# Arg136 and its neighbours: building a binder for an acetyltransferase

Arg136 stands out on this site: a long, positively charged side chain on a target helix that also presents Glu132, Glu135 and Leu139. Next to the helix lie the strand residues Lys183 and Asn184 and a loop running from Leu185 to Gln189, with Gln162, Leu163 and Gly164 close by. The target is an acetyltransferase from unclassified Geomicrobium, an enzyme of the kind that moves acetyl groups onto other molecules. All structures here are computer predictions, and each verdict on binding is judged from those predicted interfaces, not from any measurement.

Target: MIRKSSRDDAEQVARLVDVVFEPHIRRWTGNAEQEERLQLIRHFFKSEANAFSYQCTDVYENNGRVEGIVVHYPGEQDEVLFKPVMEYVKAHYPSGKTDPPDKEEPSPEYYIGLLSVSAEARGQGLGTKLIEHAEREALKTTNSTALSVREDNGQAEKLYKQLGYHYKKTHKSDELVYDYLIKNLGRPQ

The binder is a 65-residue miniprotein. Its strand 2 pairs with the target's loop through the backbones of Lys18 and Ile20, while its helix 1 lies against the target's helix and Gln162. Each design below alters the incumbent, the best design so far, which at first is this one.

Starting design: MSEENKPTKIIVHRAGQKWIFDLEEYKDYDDKVVQSIVNVYKADPETDKIEIHYASGEIEIIQVK

Predicted structure:
């Protein structure tokens, strides 16, 4: 069942976030170990108005287990939602490194900022279900969605192309290279 | 004579409006794209029906409500 997350999901969600965001978080923190990374993720998840907040996260739950997550929000809010994250890590991790904001102009696409499925639940189309859920949420405000995928992850990029995502541009974040992909959900007439 | 009959357009009737997905704007779309669009709108409670238009002129109708 896909549902909105709550602060009580923090322990399970943090593990799924770390799977995807570990290289970013390690760079921000000067190579913090997993437990410290999980504490940082839980801190942001339980807080409001940031890109890792429970307010931006939906979960797939199966009998008390969080088996997948999707983080999504209007792309125009990406800079605002990451600002408190960057300020916090700069203040608490002086040996870490952060990049300036990547975007200089507004993005009209609804952004899928993170998708993570537990290893135990893979092979069941759960990633597709979570993406389609985020796409239905985007329809409330816009007709397009976007996501970033590692340039060297051809398997994931093939999957997103099968779902209707198309390459728009390449960008760099925390020394990692991403392809920014966009899906058109149709136009109202 | 046999020819490839590809979808060219999807029209979704939703909340009293038409939502148009022009498949010819996609240079090399995968056949799974059509199913992905159908899945998104089929689960939307506001969707009435979905039309899939083909290069042949054939129109496939999926009644949702």
């Amino acid at each position: 069942m896909i549902r909105k997350s709550s602060r009580d999901d923090a322990e399970q969600v943090a593990r799924l976030v770390d799977v995807v965001f570990e290289p970013h978080i390690r760079r921000w923190t000067g190579n913090a170990e997993q437990e410290e990374r999980l504490q940082l993720i839980r801190h942001f998840f339980k807080s409001e108005a940031n890109a890792f907040s429970y307010q931006c996260t939906d979960v797939y739950e199966n009998n008390g287990r969080v088996e997948g997550i999707v983080v999504h929000y209007p792309g125009e809010q990406d800079e605002v939602l990451f600002k408190p994250v960057m300020e916090y890590v700069k203040a608490h991790y002086p040996s870490g490194k952060t990049d300036p904001p990547d975007k200089e102009e507004p993005s009209p696409e609804y952004y899928i900022g993170l998708l993570s499925v537990s290893a135990e639940a893979r092979g069941q189309g759960l990633g597709t279900k979570l993406i389609e859920h985020a796409e239905r949420e985007a329809l409330k405000t816009t007709n397009s969605t976007a996501l970033s995928v590692r340039e060297d992850n051809g398997q994931a990029e093939k999957l997103y192309k099968q779902l209707g995502y198309h390459y728009k541009k390449t960008h760099k974040s925390d020394e990692l290279v991403y392809d920014y992909l966009i899906k058109n959900l149709g136009r109202p007439q | 004579m046999s020819e490839e009959n590809k979808p060219t357009k999807i029209i979704v009737h939703r909340a009293g409006q038409k939502w148009i997905f022009d498949l010819e704007e996609y240079k090399d779309y995968d056949d799974k794209v059509v199913q992905s669009i159908v899945n998104v709108y089929k689960a939307d409670p506001e969707t009435d029906k979905i039309e899939i238009h083909y290069a042949s002129g054939e129109i496939e109708i999926i009644q949702v409500k």

## F21Y

Problem: Phe21 sits on the binder's strand 2. Does F21Y reduce how well the binder is predicted to hold onto the target?

Solution: Yes, the predicted hold is reduced, and the starting design remains the incumbent. Phe21 packs against the target's Asn184, Leu185 and Gly186. With Tyr21 the model settles on no dependable placement, so its new contacts cannot be read. Tyrosine is phenylalanine plus a polar hydroxyl, and that added polarity may suit this spot poorly.

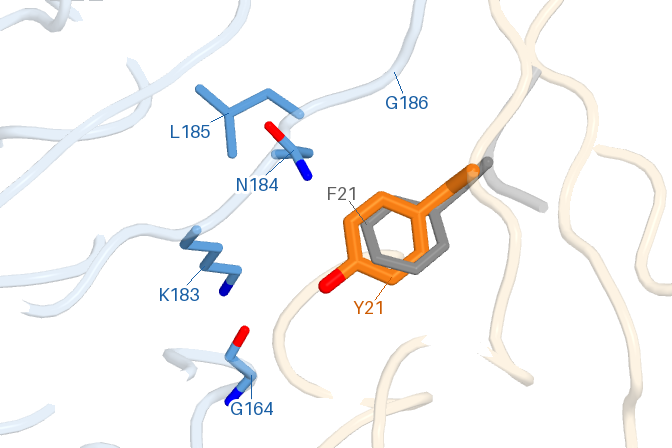
Close-up of F21Y, with the old side chain in gray, the new one in orange and target residues including Asn184, Leu185 and Gly186 in blue. Only one of the repeated predictions is pictured each time, with dashes for its possible hydrogen bonds; some don't hold up in repeat predictions, and the text doesn't count them.

## K32T

Problem: Lys32 lies near the start of the binder's helix 1. Is K32T a neutral change as far as predicted binding goes?

Solution: No, it is predicted to be detrimental, so the incumbent stays. Lys32 lays its long side chain against the target's Gln162. The position of Thr32 is not predicted with confidence. Threonine is shorter and carries no charge, so it probably offers polar Gln162 less.

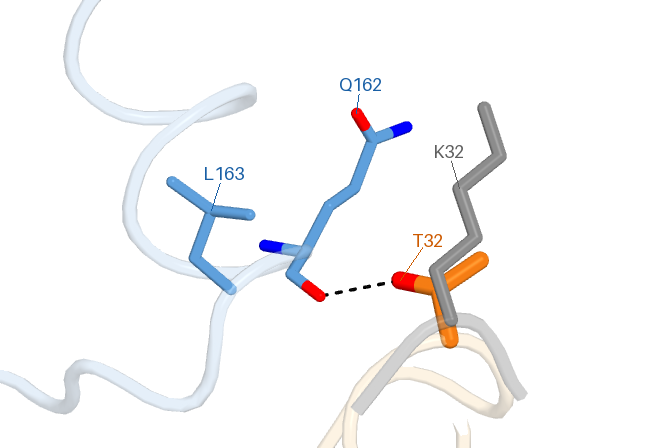
Close-up of K32T, with the target's Gln162 and Leu163.

## R14Q with D44N

Problem: Arg14 is on strand 1, and Asp44 is in the loop after helix 1. Should this pair of replacements be avoided?

Solution: Yes, predicted binding drops, and the incumbent is kept. Neither original residue does much at the interface: Arg14 grazes the target's Leu139, and Asp44 grazes Arg136 and Leu139. The new side chains have no reliable modelled position. Each replacement removes a charge, but contacts this slight don't explain the drop, and the pair cannot be separated.

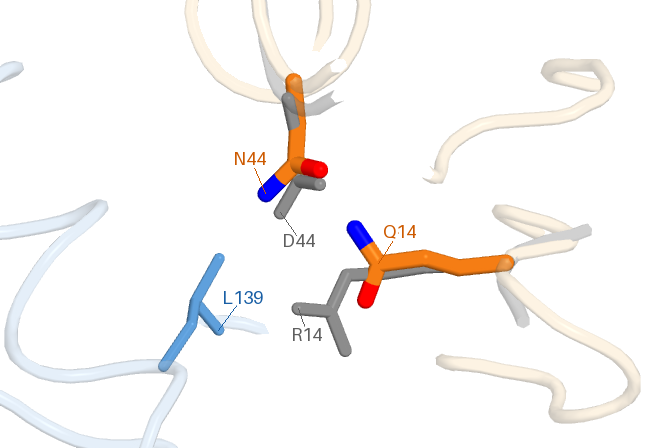
Close-up of D44N and R14Q, laid onto the earlier design's pose, with the target's Leu139.

## R14K with K32L

Problem: Arg14 is replaced again, this time by another positive residue, and Lys32 becomes leucine. In which direction does the pair push predicted binding?

Solution: Downward, so the incumbent is unchanged. Arg14 has only its glancing contact with Leu139 to lose, whereas Lys32 packs on Gln162. Neither new residue is placed with confidence. Leucine is greasy and uncharged, perhaps a poor partner for polar Gln162, but R14K may share the blame.

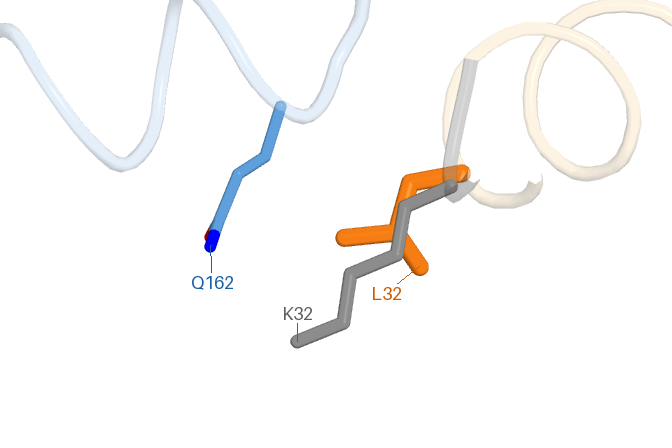
Close-up of K32L, with the target's Gln162.

## V33T

Problem: Val33 follows Lys32 on helix 1. Does V33T weaken the predicted grip on the target?

Solution: Yes, the computed grip is weaker, and the incumbent stands. Val33 pairs backbone to backbone with the target's Gln162 and packs on Gly164. Whether Thr33 preserves either contact is unclear, because its pose is uncertain. Threonine is about valine's size but more polar, so it may give up greasy contact without gaining any reach.

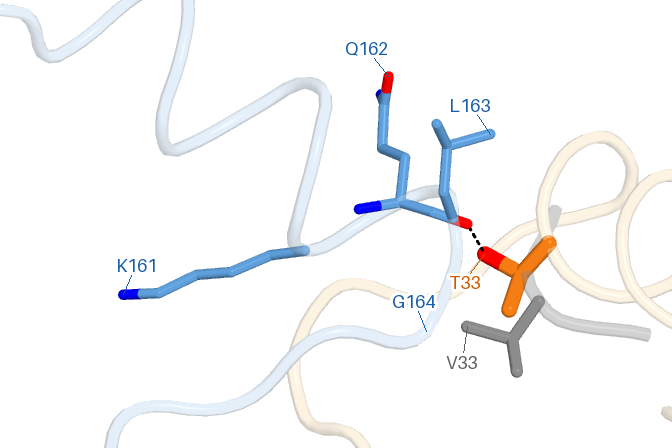
Close-up of V33T, with target residues including Gln162, Leu163 and Gly164.

## A43E

Problem: Ala43 is near the end of helix 1. Is A43E neutral for predicted binding?

Solution: No, it is beneficial, and by a large margin in the predictions; this design becomes the incumbent. Ala43 merely packs on the target's Arg136. Glu43 still does so and adds a salt bridge to it. The backbones of Asn39 and Val40 also gain hydrogen bonds to Arg136. The likely reason is charge: a negative side chain now faces a positive one.

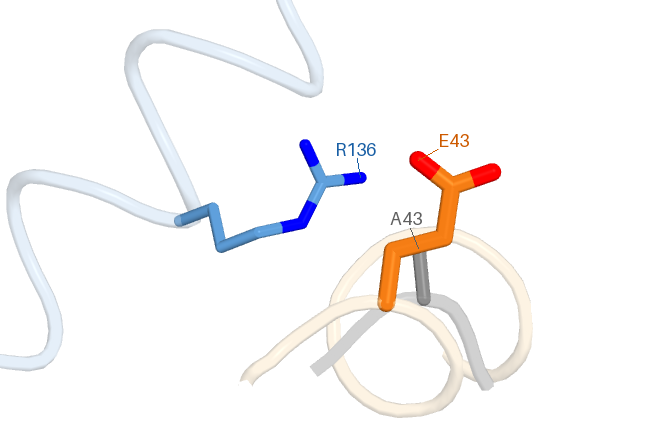
Close-up of A43E, with the target's Arg136.

## K18N with N39R

Problem: Lys18 is on strand 2 and Asn39 is midway along helix 1. Should these two replacements be avoided?

Solution: No, together they boost predicted binding, and the design is carried forward. Asn18 keeps the backbone pairing with the target's Gln189 and adds a hydrogen bond and packing there. Asn39 has packed on Glu132 and hydrogen-bonded to it; Arg39 keeps the packing and forms a salt bridge instead, while its backbone still bonds to Arg136. Ser36 gains a hydrogen bond to Glu132, but Phe21 loses Gly186 and Ile37 loses Leu185. Arginine's charge opposite Glu132 plausibly helps, though the two replacements are not tested apart.

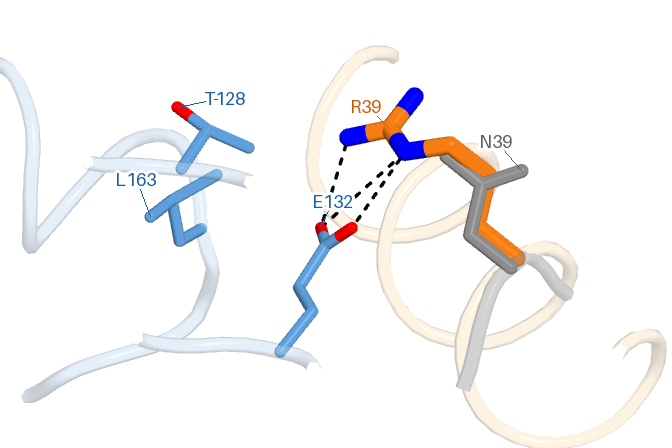
Close-up of N39R, with the target's Thr128, Glu132 and Leu163.

## R14G with E25W

Problem: Arg14 on strand 1 becomes glycine, and Glu25, in the loop after strand 2, becomes tryptophan. Which way does predicted binding move?

Solution: Sharply downward, so the incumbent stays. Arg14 only brushes the target's Leu139 and Lys140, but Glu25 holds a salt bridge with Arg187. Neither replacement has a trustworthy pose. Uncharged tryptophan cannot form that salt bridge, which may account for much of the loss, although R14G is also present.

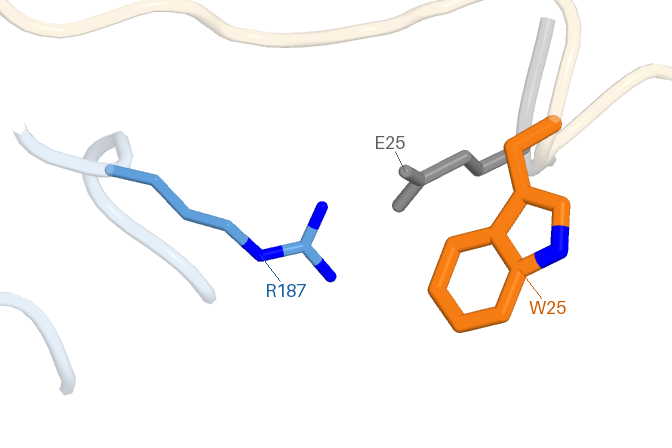
Close-up of E25W, laid onto the earlier design's pose, with the target's Arg187.

## I20V

Problem: Ile20 is on strand 2. Does I20V loosen the binder's predicted hold?

Solution: No, the predicted hold is essentially unaffected; with nothing gained, the incumbent is kept. Ile20 pairs backbone to backbone with the target's Arg187 and packs on Gln189, and Val20 does both as well. The two side chains are greasy, branched and similar in size, which probably explains the tie.

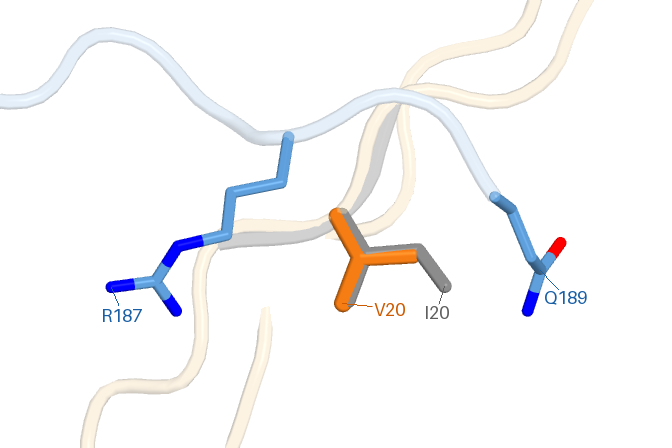
Close-up of I20V, with the target's Arg187 and Gln189.

## F21W with V33Y

Problem: Two positions seen before, Phe21 on strand 2 and Val33 on helix 1, both receive large aromatic residues. Is the change neutral in the predictions?

Solution: No, it is strongly detrimental as modelled, and the incumbent survives. The contacts alone would not suggest this. Phe21 packs on the target's Asn184 and Leu185; Trp21 packs on Leu185 and Gly186, and its side chain bonds to the backbone of Asn184. Tyr33 keeps valine's pairing with Gln162 and packing on Gly164, then adds packing on Lys183 and a side-chain bond to the backbone of Asn184. Trp19 gains Asn143, while Ser36 loses Leu163. Too much bulk is one possible reason, but the contacts do not show it.

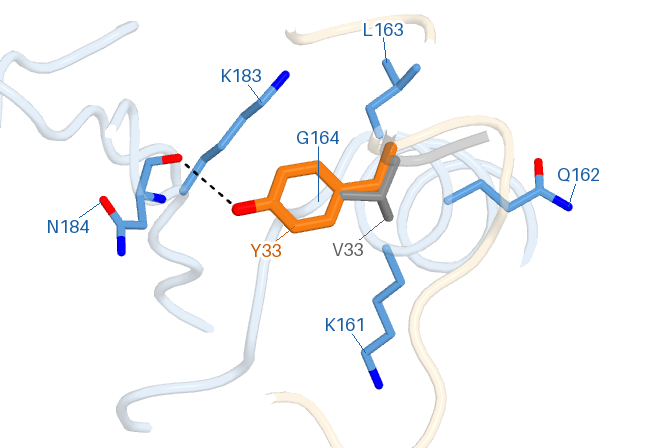
Close-up of V33Y, with target residues including Gln162, Gly164, Lys183 and Asn184.

## F21L with V33H

Problem: The same two positions change again, to leucine and histidine. Should this pair be avoided?

Solution: No, it improves predicted binding, and the design becomes the incumbent. Leu21 packs on the target's Asn184 and Gly186, where Phe21 has touched Asn184 and Leu185. Ile37 now covers Leu185. His33 keeps the backbone pairing with Gln162 and the packing on Gly164, and adds Leu163. One contact goes: Asn18's extra hydrogen bond to Gln189. Histidine's larger ring may explain the added reach to Leu163, but which replacement earns the gain is unresolved.

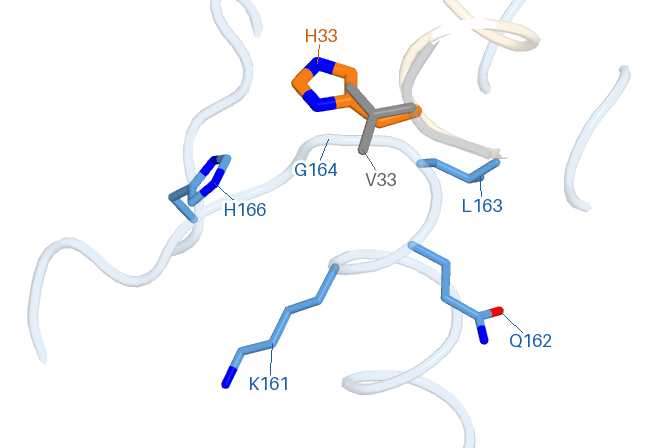
Close-up of V33H, with target residues including Gln162, Leu163 and Gly164.

## D22E with K27P

Problem: Asp22 is on strand 2 and Lys27 is in the loop before helix 1. Where does this pair send predicted binding?

Solution: Nowhere much; it stays about level, and the incumbent is retained. Neither original residue has a lasting contact with the target. Glu22 gains just a passing touch on Arg187, and Pro27 gains nothing. Asp30 loses its packing on Gln162, with no clear predicted cost. Replacements this far from the main contacts would be expected to matter little.

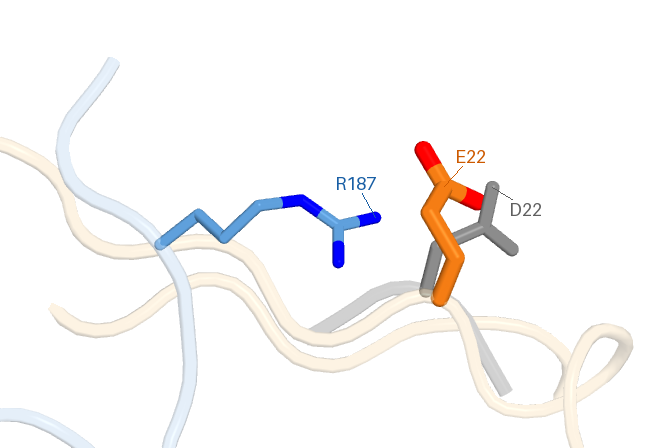
Close-up of D22E, with the target's Arg187.

## V40W

Problem: Val40 is in the middle of helix 1. Does V40W diminish the predicted hold on the target?

Solution: Yes, the predicted hold falls heavily, and the incumbent stays. Val40 packs among the target's Glu132, Glu135 and Arg136, and its backbone bonds to Arg136. Trp40 cannot be placed with any certainty. Tryptophan is far larger than valine, so it may simply not fit among those three residues.

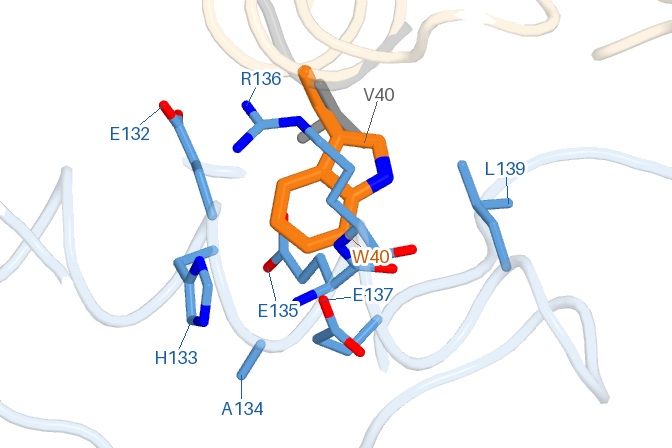
Close-up of V40W, laid onto the earlier design's pose, with target residues including Glu132, Glu135, Arg136 and Leu139.

## K27P with E43G

Problem: K27P returns, now joined by a replacement of Glu43 on helix 1. Is the pair neutral for predicted binding?

Solution: No, it is severely detrimental in the predictions, and the incumbent is kept. Lys27 has no lasting target contact, while Glu43 packs on Arg136. The pose of neither new residue is dependable. Glycine has no side chain to offer Arg136, neither charge nor surface. K27P costs little when paired with D22E, so E43G is the likelier cause, though it is never tested alone.

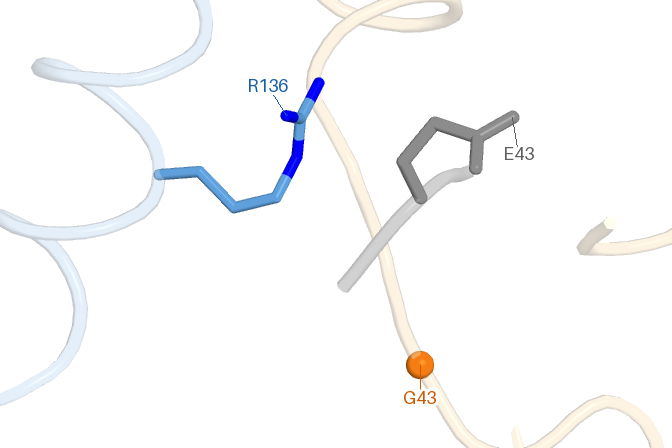
Close-up of E43G, laid onto the earlier design's pose, with the target's Arg136.

## L21A with I37V

Problem: Leu21 on strand 2 and Ile37 on helix 1 both become smaller. Should the pair be avoided?

Solution: Yes, predicted binding drops steeply, and the incumbent remains. Leu21's packing on the target's Asn184 and Gly186 shrinks to a light touch on Leu185 and Gly186. Ile37's packing on Leu185 fades to slight contact with Lys183 and Leu185. Tyr26 gains packing on Asn184 and a side-chain bond to its backbone, while Asp30 loses Gln162. Lost greasy surface is the probable reason, with the two shares unknown.

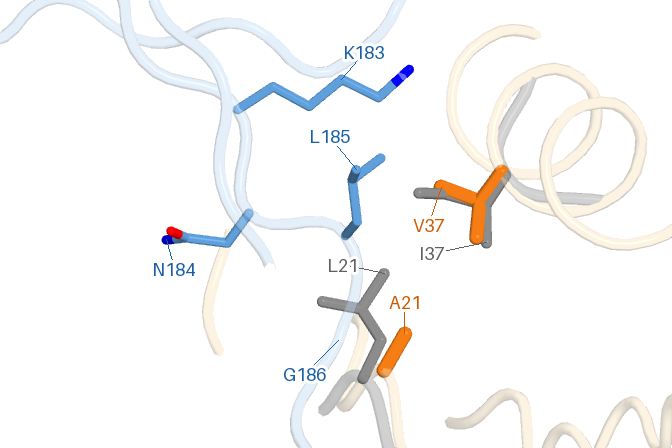
Close-up of I37V and L21A, with the target's Lys183, Asn184, Leu185 and Gly186.

## D30E with R39M

Problem: Asp30 is in the loop leading into helix 1, and Arg39 is on the helix itself. In which direction do these replacements push predicted binding?

Solution: Far downward, so the incumbent holds. Asp30 packs on the target's Gln162. Arg39 packs on Glu132, forms a salt bridge with it, and bonds to Arg136 through its backbone. Neither new side chain is confidently positioned. Methionine has no charge to offer Glu132, a plausible source of the loss, but D30E is not ruled out.

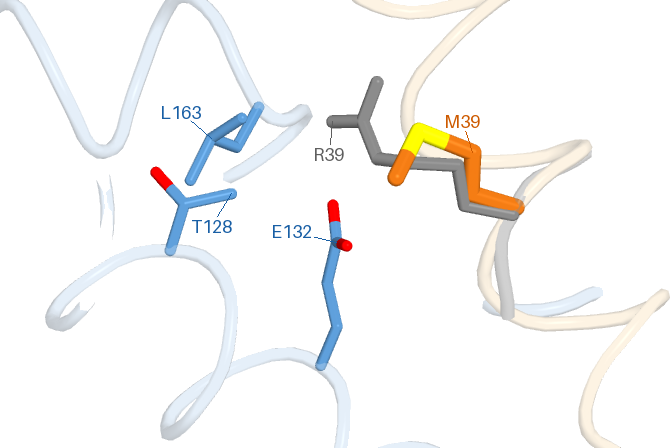
Close-up of R39M, laid onto the earlier design's pose, with the target's Thr128, Glu132 and Leu163.

## I20T with V40F

Problem: Ile20 on strand 2 becomes threonine and Val40 on helix 1 becomes phenylalanine. Is the binder's predicted hold any weaker?

Solution: Yes, it is much weaker in the predictions, and the incumbent is not displaced. Ile20 pairs with the target's Arg187 and packs on Gln189; Val40 packs on Glu132, Glu135 and Arg136, with a backbone bond to Arg136. Both new residues lack a settled pose. Phenylalanine, like tryptophan, is much bulkier than valine, which may be the trouble, but I20T could contribute.

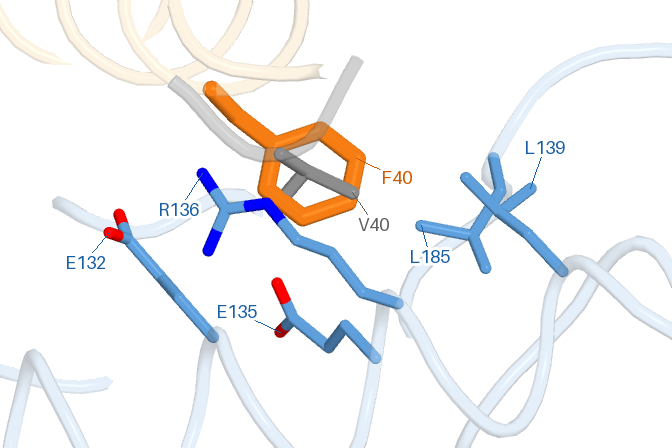
Close-up of V40F, with target residues including Glu132, Glu135, Arg136 and Leu139.

## The final design

The best design overall is the one made by F21L with V33H, on top of A43E, K18N and N39R. It is predicted to bind far better than the starting design.

Final design: MSEENKPTKIIVHRAGQNWILDLEEYKDYDDKHVQSIVRVYKEDPETDKIEIHYASGEIEIIQVK

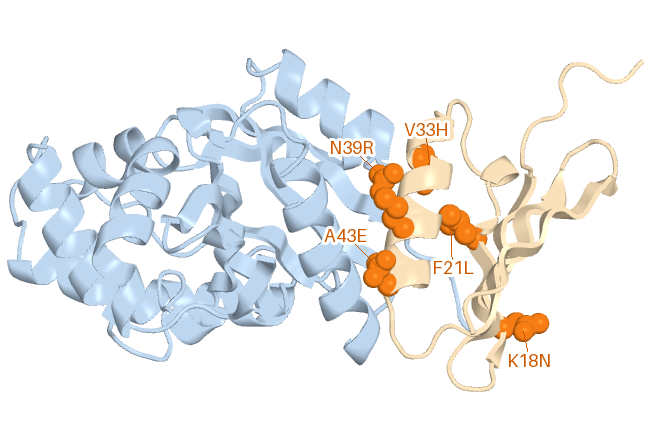
The whole final complex, with the target in pale blue, the binder in pale orange and the side chains that differ from the start as orange spheres.

## What this target wants from a binder

The predictions favor matching charge on the target's helix. Position 43 has the clearest lesson: a negative side chain facing Arg136 brings a large predicted gain on its own. Position 39 seems to want a positive one facing Glu132, although arginine and methionine there are each tested only alongside another replacement. Glu25, salt-bridged to Arg187, also looks worth keeping, with the same caution.

Between those charges, position 40 favors a compact, greasy residue such as valine; tryptophan alone is heavily penalized, and phenylalanine fares badly in a pair. On strand 2, position 20 accepts isoleucine or valine equally, keeping its backbone pairing with Arg187. Position 21 favors a greasy side chain of middling size: tyrosine scores worse alone, while leucine does well and tryptophan and alanine poorly, each in a pair. Ile37, covering Leu185, is best left alone for now.

Near Gln162, lysine at position 32 outscores threonine, and leucine in a pair. At position 33, threonine is unfavorable alone, whereas histidine appears in a better pair and tyrosine in a much worse one. Arg14 touches the target only lightly, yet all three designs that replace it score worse, always with a second replacement, so its role stays open. The modelled contacts of Trp19, Tyr26 and Tyr41 are never tested by replacement.

The things to avoid, then, are bulk at position 40, lost charge at positions 39 and 43, and polar or very small side chains at position 21. A longer contact list is no guarantee either: the double aromatic replacement gains contacts and still scores far worse.